# Reading a nanobody interface on a BrnT family toxin

The starting design is a nanobody (VHH) of 117 residues, modelled against a BrnT family toxin from Pseudomonadota.

Target sequence: MEISFDPAKSERNVRERGLPFTMAREFEWDSAVIEEDVRVDYGERRYCAFGYIAVRLFALVFTPRAGKIHVISLRKANSREVKRYAET

Starting nanobody sequence: QVQLVESGGGLVQSGDSLRLSCTASGRTVSFNLMGWYRQAPGKRRELVADIFINGTTFYADSVKGRFTISRDNTKDTVYLQMNSLKPEDTAVYYCNASNFNRGLDYWGKGTQVTVSS

This is the structural model for those sequences.
């Protein structure tokens, strides 16, 4: 899967969470749950997807670009979000 | 190869409705995202609406409340119901479909929608 991202944001995410944005290449889109878009300025859209990377559920904030995704944020899903995902 | 085929465009009067459809043909893959873009003469192509495989939708502000996007995943088809059409909706409408896992992005050839006052 092709992804793009701001390298400085990925490096910050590694420092703060231990999660390089390159992990998003392994994100399982077919089982992902997309939550309502966070409106972004000037025609660019942001979505939050909950989906697995390996055996763990993650929250991925992204914007779609011509068949690939631009990764904005990546974190582990919390227990409330895991429960909500299981109910869908 | 996958081809996207749009239909349903035409000439209508202000206040009328149209329904666009777009079907993927050829060797099919599931599409994470399908959508409609439009381009008026002298303007940039802009997103009108898109819809994820799970049914989550996004609409441009200029069409909210008037347009409704839907998809039939068993037919690889996306629809755009356009109500209360205005002259400013006049454009070529393009279908788009993407599979993020495979890095695939397809565009239709477009269908003309013309709304007369």

Residues are numbered sequentially along each chain, without an antibody numbering scheme. Every structure here, and every verdict on whether binding rises, falls or holds, is computed rather than measured.

All three of the nanobody's binding loops reach the toxin. In CDR1, Leu33 rests on the target's Pro64. In CDR2, Phe52 lies against the target's Ile34, Tyr47 and Phe62, and Phe58 against Arg45 and Tyr47, while Asp50 hydrogen-bonds to Tyr47 and Thr56 to the backbone of Ile34. In CDR3, Phe100 meets the target's Trp29, Pro64 and Ile69, Asn101 leans on Trp29, and Asp105 sits against Ala66 and Gly67.

Each mutant is built on the best design so far and compared with it. Substitutions always refer to the binder.

## 1. T56F and F58Y

With T56F and F58Y, the binder's predicted hold on the target loosens. Both are in CDR2, where Thr56 bonds to the target's Ile34 backbone and Phe58 covers Arg45 and Tyr47. One substitution replaces a small side chain with a bulky ring, and the other adds a hydroxyl. The mutant cannot be placed reliably, so its contacts cannot tell us which matters. We keep the starting design.

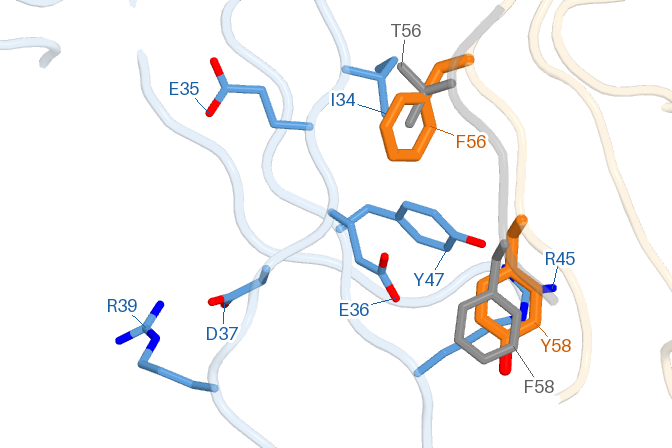
F58Y and T56F near the target's Ile34, Arg45 and Tyr47, with old side chains in gray, new ones in orange and target residues in blue. Dashes in these pictures mark polar contacts in a single prediction; a bond that most other predictions lack is treated as absent in the text.

## 2. F52E and D105S

In the mutant carrying F52E and D105S, predicted binding is far weaker than in the best design so far. Glutamate brings a charge to the largely nonpolar patch formed by the target's Ile34, Tyr47 and Phe62, while serine shortens the side chain beside Ala66 and Gly67. Burying a charge is usually costly, making F52E a plausible culprit, but no dependable pose emerges to check this. Both are dropped.

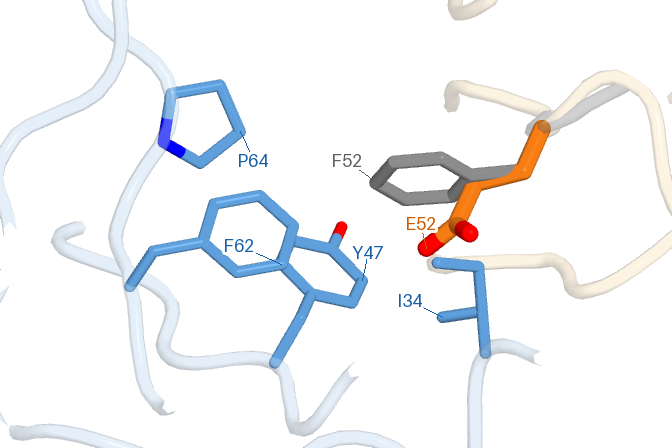
F52E laid onto the earlier design's pose, with the target's Ile34, Tyr47, Phe62 and Pro64.

## 3. F52Y and N101L

Pairing F52Y with N101L sharply weakens predicted affinity. Tyrosine keeps the ring at binder position 52 but adds a hydroxyl that needs room and a partner. Leucine removes the polar amide beside the target's Trp29. Either could be harmful, and the mutant's placement is too uncertain to say. Neither is kept.

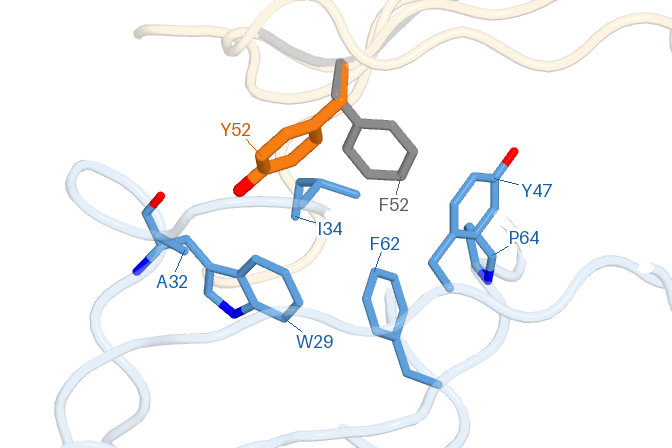
F52Y superimposed on the earlier design's pose, among the target's Trp29, Ile34, Tyr47 and Phe62.

## 4. F58W and F100S

After F58W and F100S, computed affinity is greatly reduced. Tryptophan enlarges the ring over the target's Arg45 and Tyr47, while serine removes the ring that meets Trp29, Pro64 and Ile69. Losing that much nonpolar surface could well be expensive, though the effects are not separated and the model finds no convincing arrangement. The starting design stays.

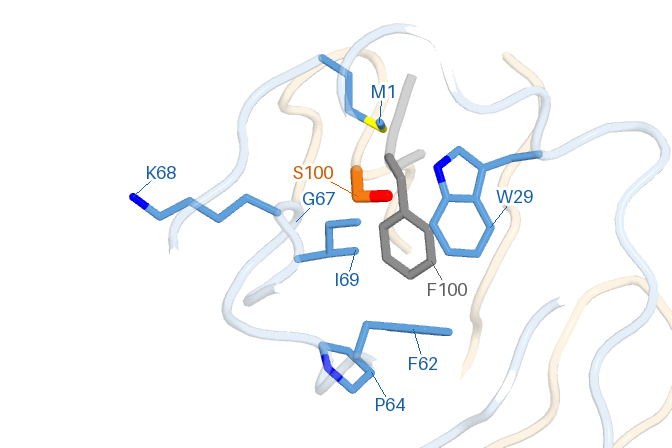
F100S laid onto the earlier design's pose, near the target's Trp29, Pro64 and Ile69.

## 5. F52N and N54G

For F52N with N54G, we expect much weaker binding than in the best design so far. Asparagine is too small and polar to mimic Phe52 against the target's Ile34, Tyr47 and Phe62. The binder's Asn54 only grazes Ala32, Val33 and Ile34, but glycine there could make CDR2 more flexible. Without a trustworthy pose these remain possibilities, and the pair is discarded.

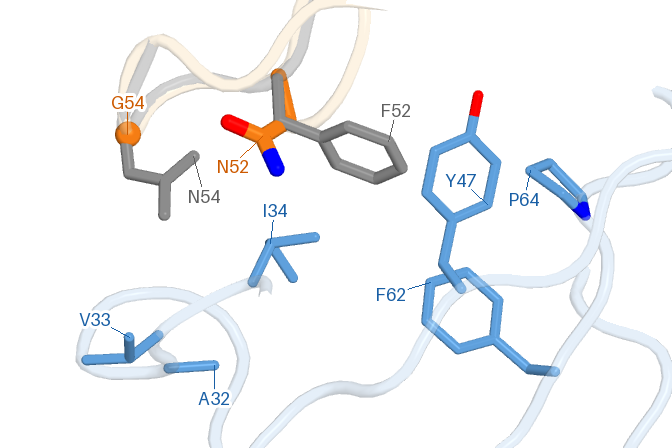
F52N and N54G overlaid on the earlier design's pose, beside the target's Ala32, Ile34, Tyr47 and Phe62.

## 6. F100I

With F100I, modelled binding appears diminished. This substitution stands alone, so we can assign the loss to it, even though the mutant has no well-defined pose. Isoleucine is hydrophobic too, which suggests that hydrophobicity is not enough: the broad, flat ring of Phe100 probably spans the target's Trp29, Pro64 and Ile69 better than a short, branched side chain can. Phe100 stays.

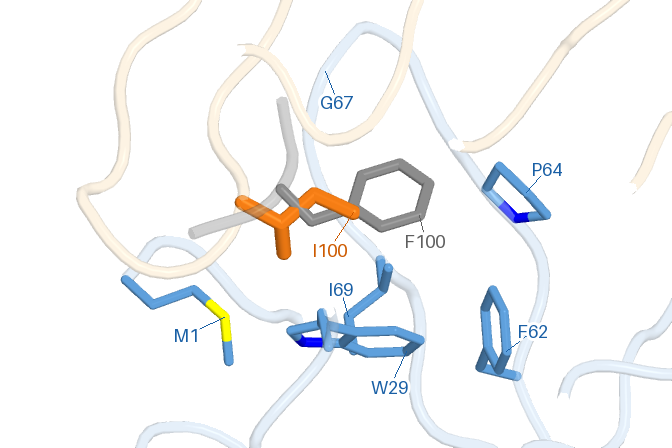
F100I with the target's Trp29, Phe62, Pro64 and Ile69.

## 7. F52K and F58I

With F52K and F58I, the predicted hold loosens greatly. CDR2 gives up both rings that flank the target's Tyr47, and lysine brings a positive charge toward Ile34 and Phe62. Lost packing and a poorly solvated charge are reasonable explanations, but the model cannot settle where this mutant sits. We keep neither substitution.

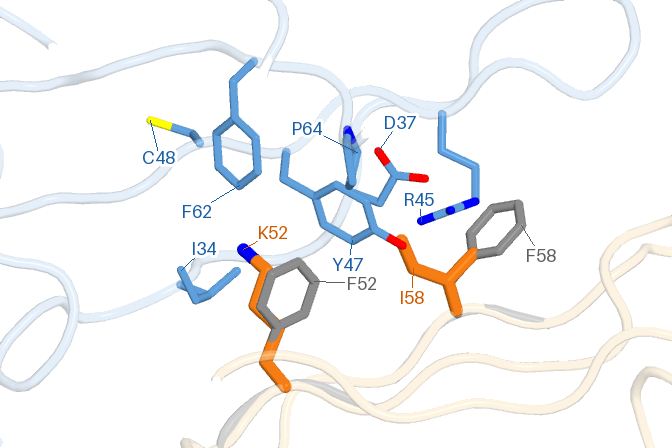
F52K and F58I laid onto the earlier design's pose, with the target's Ile34, Arg45, Tyr47 and Phe62.

## 8. F58Y

In the F58Y mutant, predicted binding is about as strong as in the best design so far. Tyr58 still lies against the target's Arg45 but no longer against Tyr47, and the binder's Asn54 gains a hydrogen bond to the Ile34 backbone. These shifts may offset each other. Since F58Y is tolerated alone, the loss in mutant 1 probably involves T56F. With no clear gain, Phe58 stays.

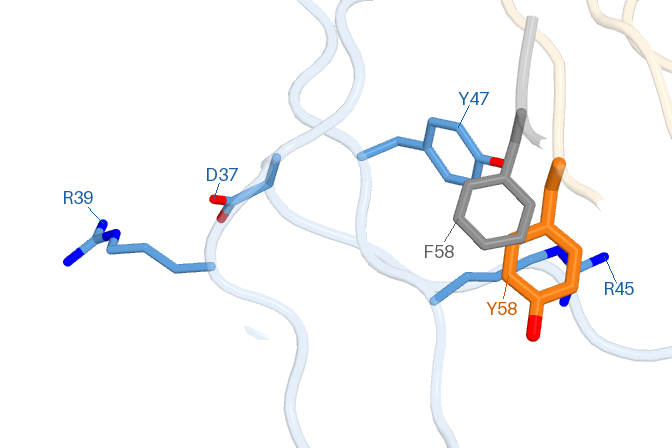
F58Y beside the target's Asp37, Arg39, Arg45 and Tyr47.

## 9. N32I

The substitution N32I improves predicted affinity. Asn32, in CDR1, only brushes the target's Trp29 and Asp30, two helical residues, whereas Ile32 settles against Trp29. The gain likely comes from turning a marginal contact into proper packing on the tryptophan's large ring system. This mutant becomes the best design so far.

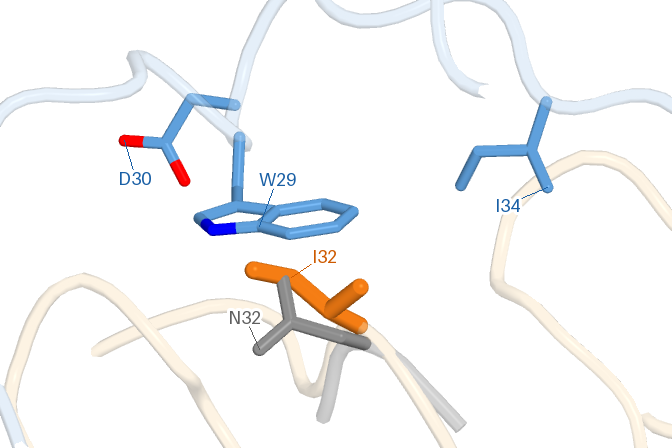
N32I near the target's Trp29, Asp30 and Ile34.

## 10. I32F and T57V

After I32F and T57V, computed affinity drops steeply. Phenylalanine is larger than the isoleucine resting on the target's Trp29 and may not fit. Valine removes the hydroxyl from the binder's Thr57, which has only a glancing contact with Glu36 but could help shape CDR2. No reliable pose distinguishes these ideas, and the N32I design stands.

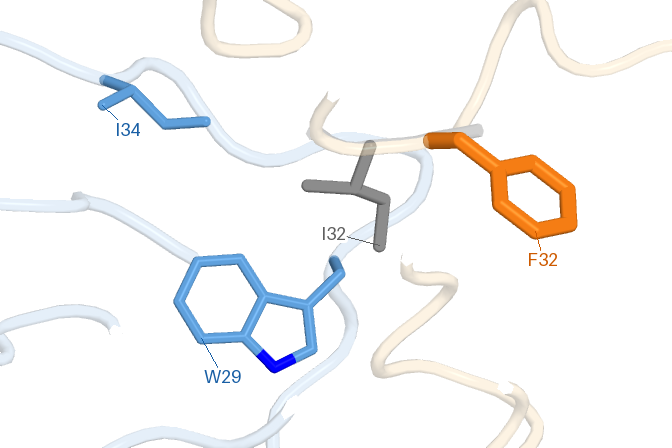
I32F superimposed on the earlier design's pose, with the target's Trp29 and Ile34.

## 11. T56V and D105N

For T56V with D105N, we expect stronger binding than in the best design so far. Thr56 hydrogen-bonds to the target's Ile34 backbone and touches Glu36 and Tyr47. The similarly sized Val56 keeps only the Tyr47 contact, so that hydrogen bond seems dispensable, and bulk is the likelier problem with T56F. Asn105 sits against Gly67 as Asp105 does, but without the charge.

Contacts also shift elsewhere. The binder's Asn101 gains hydrogen bonds to the backbone of the target's Phe27 and Asp30, while the binder's Leu47 leaves Arg45 and its Asp50 loses the bond to Tyr47. We cannot credit either substitution separately, and both are carried forward.

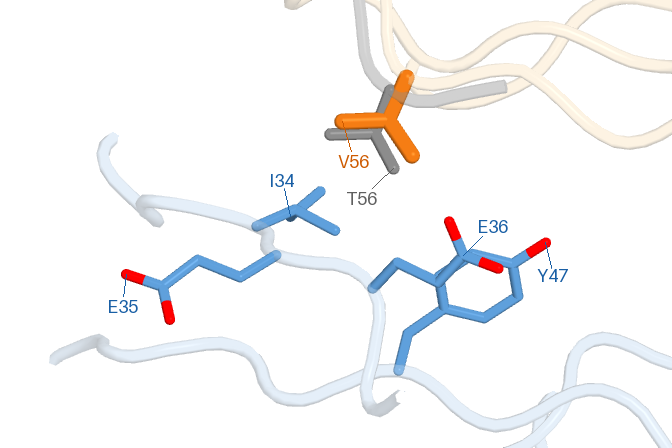
T56V among the target's Ile34, Glu35, Glu36 and Tyr47.

## 12. N101D

With N101D, modelled binding appears weaker. Asn101 hydrogen-bonds to the backbone of the target's Phe27, Trp29 and Asp30 and rests against Glu28 and Trp29. Asp101 loses the Phe27 bond and the Glu28 contact, and places a negative charge close to Asp30. Although the two side chains have nearly the same shape, aspartate cannot donate a hydrogen bond. That limitation and charge repulsion probably explain the loss. Asn101 stays.

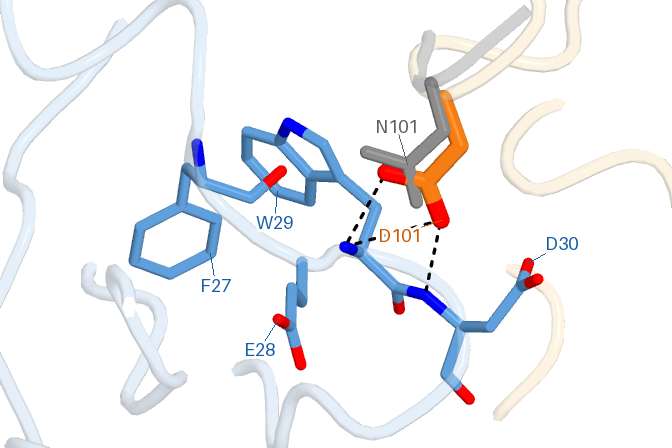
N101D beside the target's Phe27, Glu28, Trp29 and Asp30.

## 13. D50L and F52L

With D50L and F52L, the predicted hold is far looser. In the best design so far, Asp50 forms a salt bridge with the target's Arg45, which leucine cannot make. Leu52 remains hydrophobic but offers no ring to Ile34, Tyr47 and Phe62. The mutant's position is unresolved, leaving the share of each substitution unknown. Both are dropped.

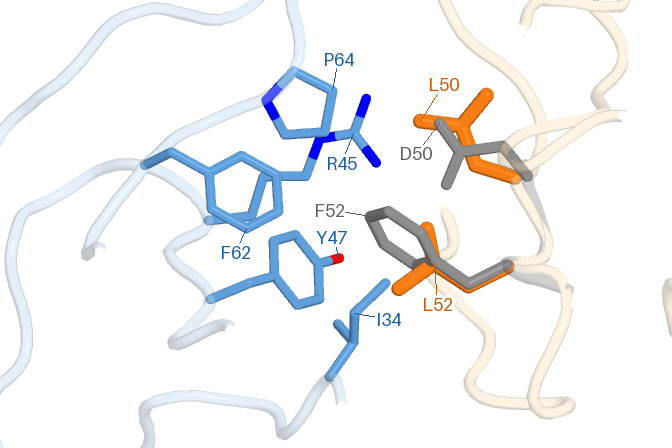
F52L and D50L overlaid on the earlier design's pose, near the target's Ile34, Arg45, Tyr47 and Phe62.

## 14. S30R and I32H

In the mutant carrying S30R and I32H, predicted binding is stronger than in the best design so far. The binder's Ser30 has no lasting contact with the target. Arg30 reaches the target's Asp30, lying against it, forming a salt bridge and hydrogen-bonding to its backbone. His32 preserves the packing on Trp29 and adds its own hydrogen bond to Asp30, while the binder's Asn101 loses contact with Glu28.

The pair appears to complement an acidic spot without giving up the neighboring tryptophan, though we cannot divide the gain between them. Both are carried forward.

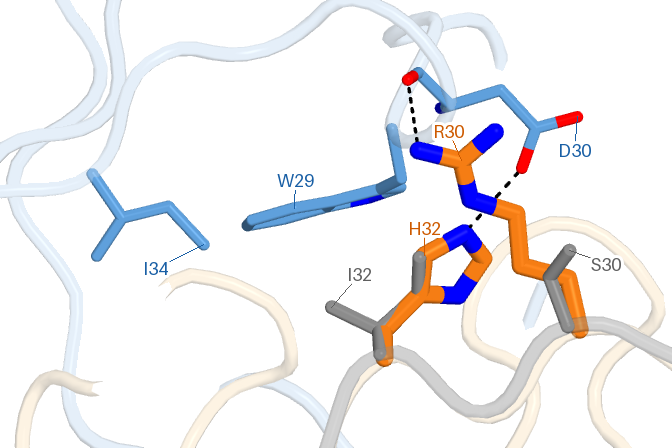
I32H and S30R with the target's Trp29, Asp30 and Ile34.

## 15. S98R and N101R

Combining S98R and N101R greatly weakens predicted affinity. In CDR3, Ser98 hydrogen-bonds to the target's Gly67 backbone; Arg98 bonds to the Arg65 backbone instead and comes close to the like-charged Arg45. Arg101 gives up the bonds of Asn101 to the Phe27 and Trp29 backbone and merely skims that region.

The binder's Asp50 regains its bond to Tyr47 and Val56 shifts from Tyr47 to Glu35, but Arg30 loses its salt bridge and Asn105 leaves Gly67. The long, charged side chains seem to unsettle much of the interface. Neither is kept.

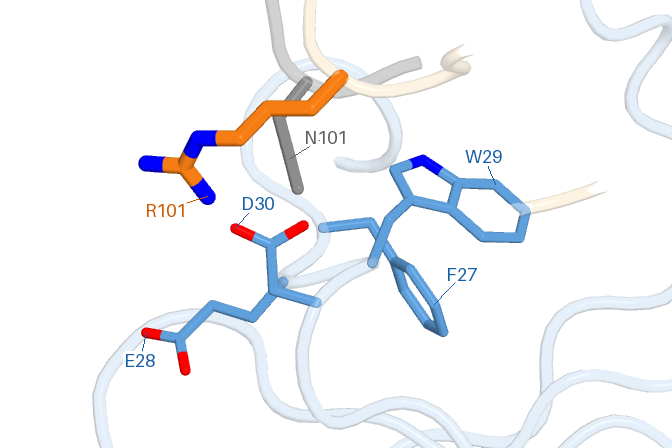
N101R near the target's Phe27, Glu28, Trp29 and Asp30.

## 16. F52Y and G103K

After F52Y and G103K, computed affinity is much reduced. Tyrosine again adds a hydroxyl among the target's Ile34, Tyr47 and Phe62. Lysine replaces a CDR3 glycine that scarcely reaches the target's Met1 and might be needed for the loop's shape. No credible pose results. F52Y now features in two large losses with different partners, which casts suspicion on it without isolating it. Both substitutions are discarded.

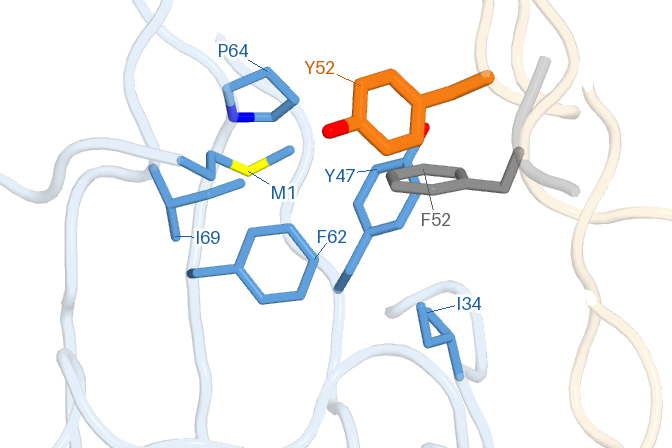
F52Y among the target's Ile34, Tyr47, Phe62 and Pro64.

## 17. L33I and N101G

For L33I with N101G, we expect far weaker binding than in the best design so far. Ile33 rests on the target's Pro64 just as Leu33 does. Gly101, however, loses the backbone bonds to Phe27 and Trp29 and most of the contact with Trp29, while the binder's Asn105 gains a bond to the Gly67 backbone. The contacts point toward N101G, although L33I is not tested alone. We keep neither.

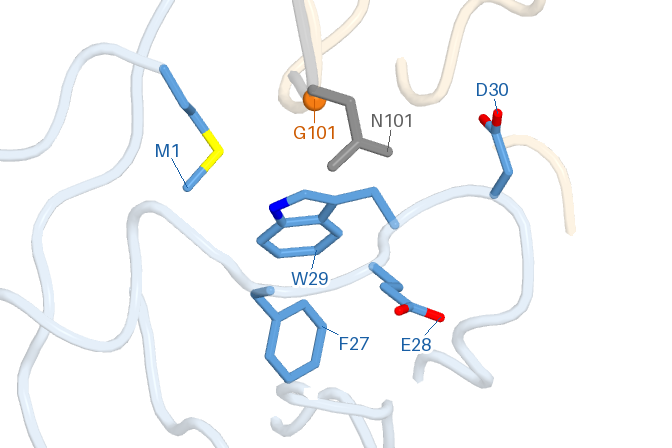
N101G beside the target's Phe27, Glu28, Trp29 and Asp30.

## 18. N54W

With N54W, modelled binding appears essentially unaffected. Asn54 hydrogen-bonds to the target's Ile34 backbone, whereas Trp54 lies against Trp29 and Ile34 and bonds to the Ala32 backbone. There seems to be room for a large side chain here, but the new contacts bring no clear net benefit. Asn54 stays.

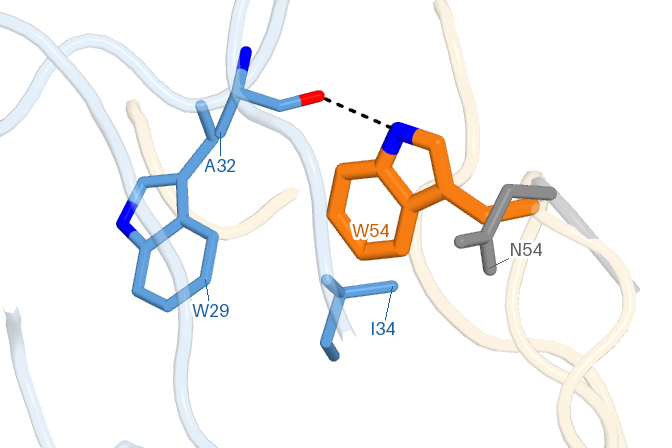
N54W with the target's Trp29, Ala32 and Ile34.

## The resulting design

The best design overall is mutant 14, which differs from the start by S30R, N32H, T56V and D105N. Its predicted binding is far better than the starting design's, although the modelled interface is only moderately certain.

Final nanobody sequence: QVQLVESGGGLVQSGDSLRLSCTASGRTVRFHLMGWYRQAPGKRRELVADIFINGVTFYADSVKGRFTISRDNTKDTVYLQMNSLKPEDTAVYYCNASNFNRGLNYWGKGTQVTVSS

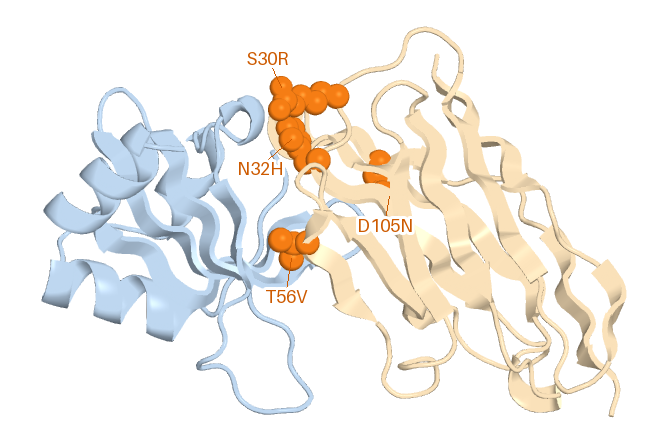
The whole final complex, with the target in pale blue, the binder in pale orange and side chains that differ from the start as orange spheres.

## What this target wants from a binder

The predictions favor phenylalanine at binder position 100, against the target's Trp29 and Ile69, and at position 52, against Ile34, Tyr47 and Phe62. The evidence for Phe100 includes a single substitution. Every mutant altering Phe52 fares much worse, but each also carries another change.

Around the target's Trp29 and Asp30, the predictions favor packing combined with well-matched polar groups: arginine at binder position 30, histidine at 32 (isoleucine also improves on asparagine), and a neutral asparagine at 101 to bond with the target's backbone.

The best design also has a compact valine at 56 against Tyr47, Asp50 paired with Arg45, Leu33 on Pro64, Ser98 and Asn105 at Gly67, and the framework's Trp107 on Ala66. Position 58 accepts tyrosine and position 54 accepts tryptophan, without predicted gain.

The predictions argue against removing the rings at 52 and 100, replacing Asn101, and placing negative charge beside the target's Asp30. More tentatively, since the evidence comes from paired substitutions, they disfavor phenylalanine at 32 or 56 and positive charge near the target's Arg45.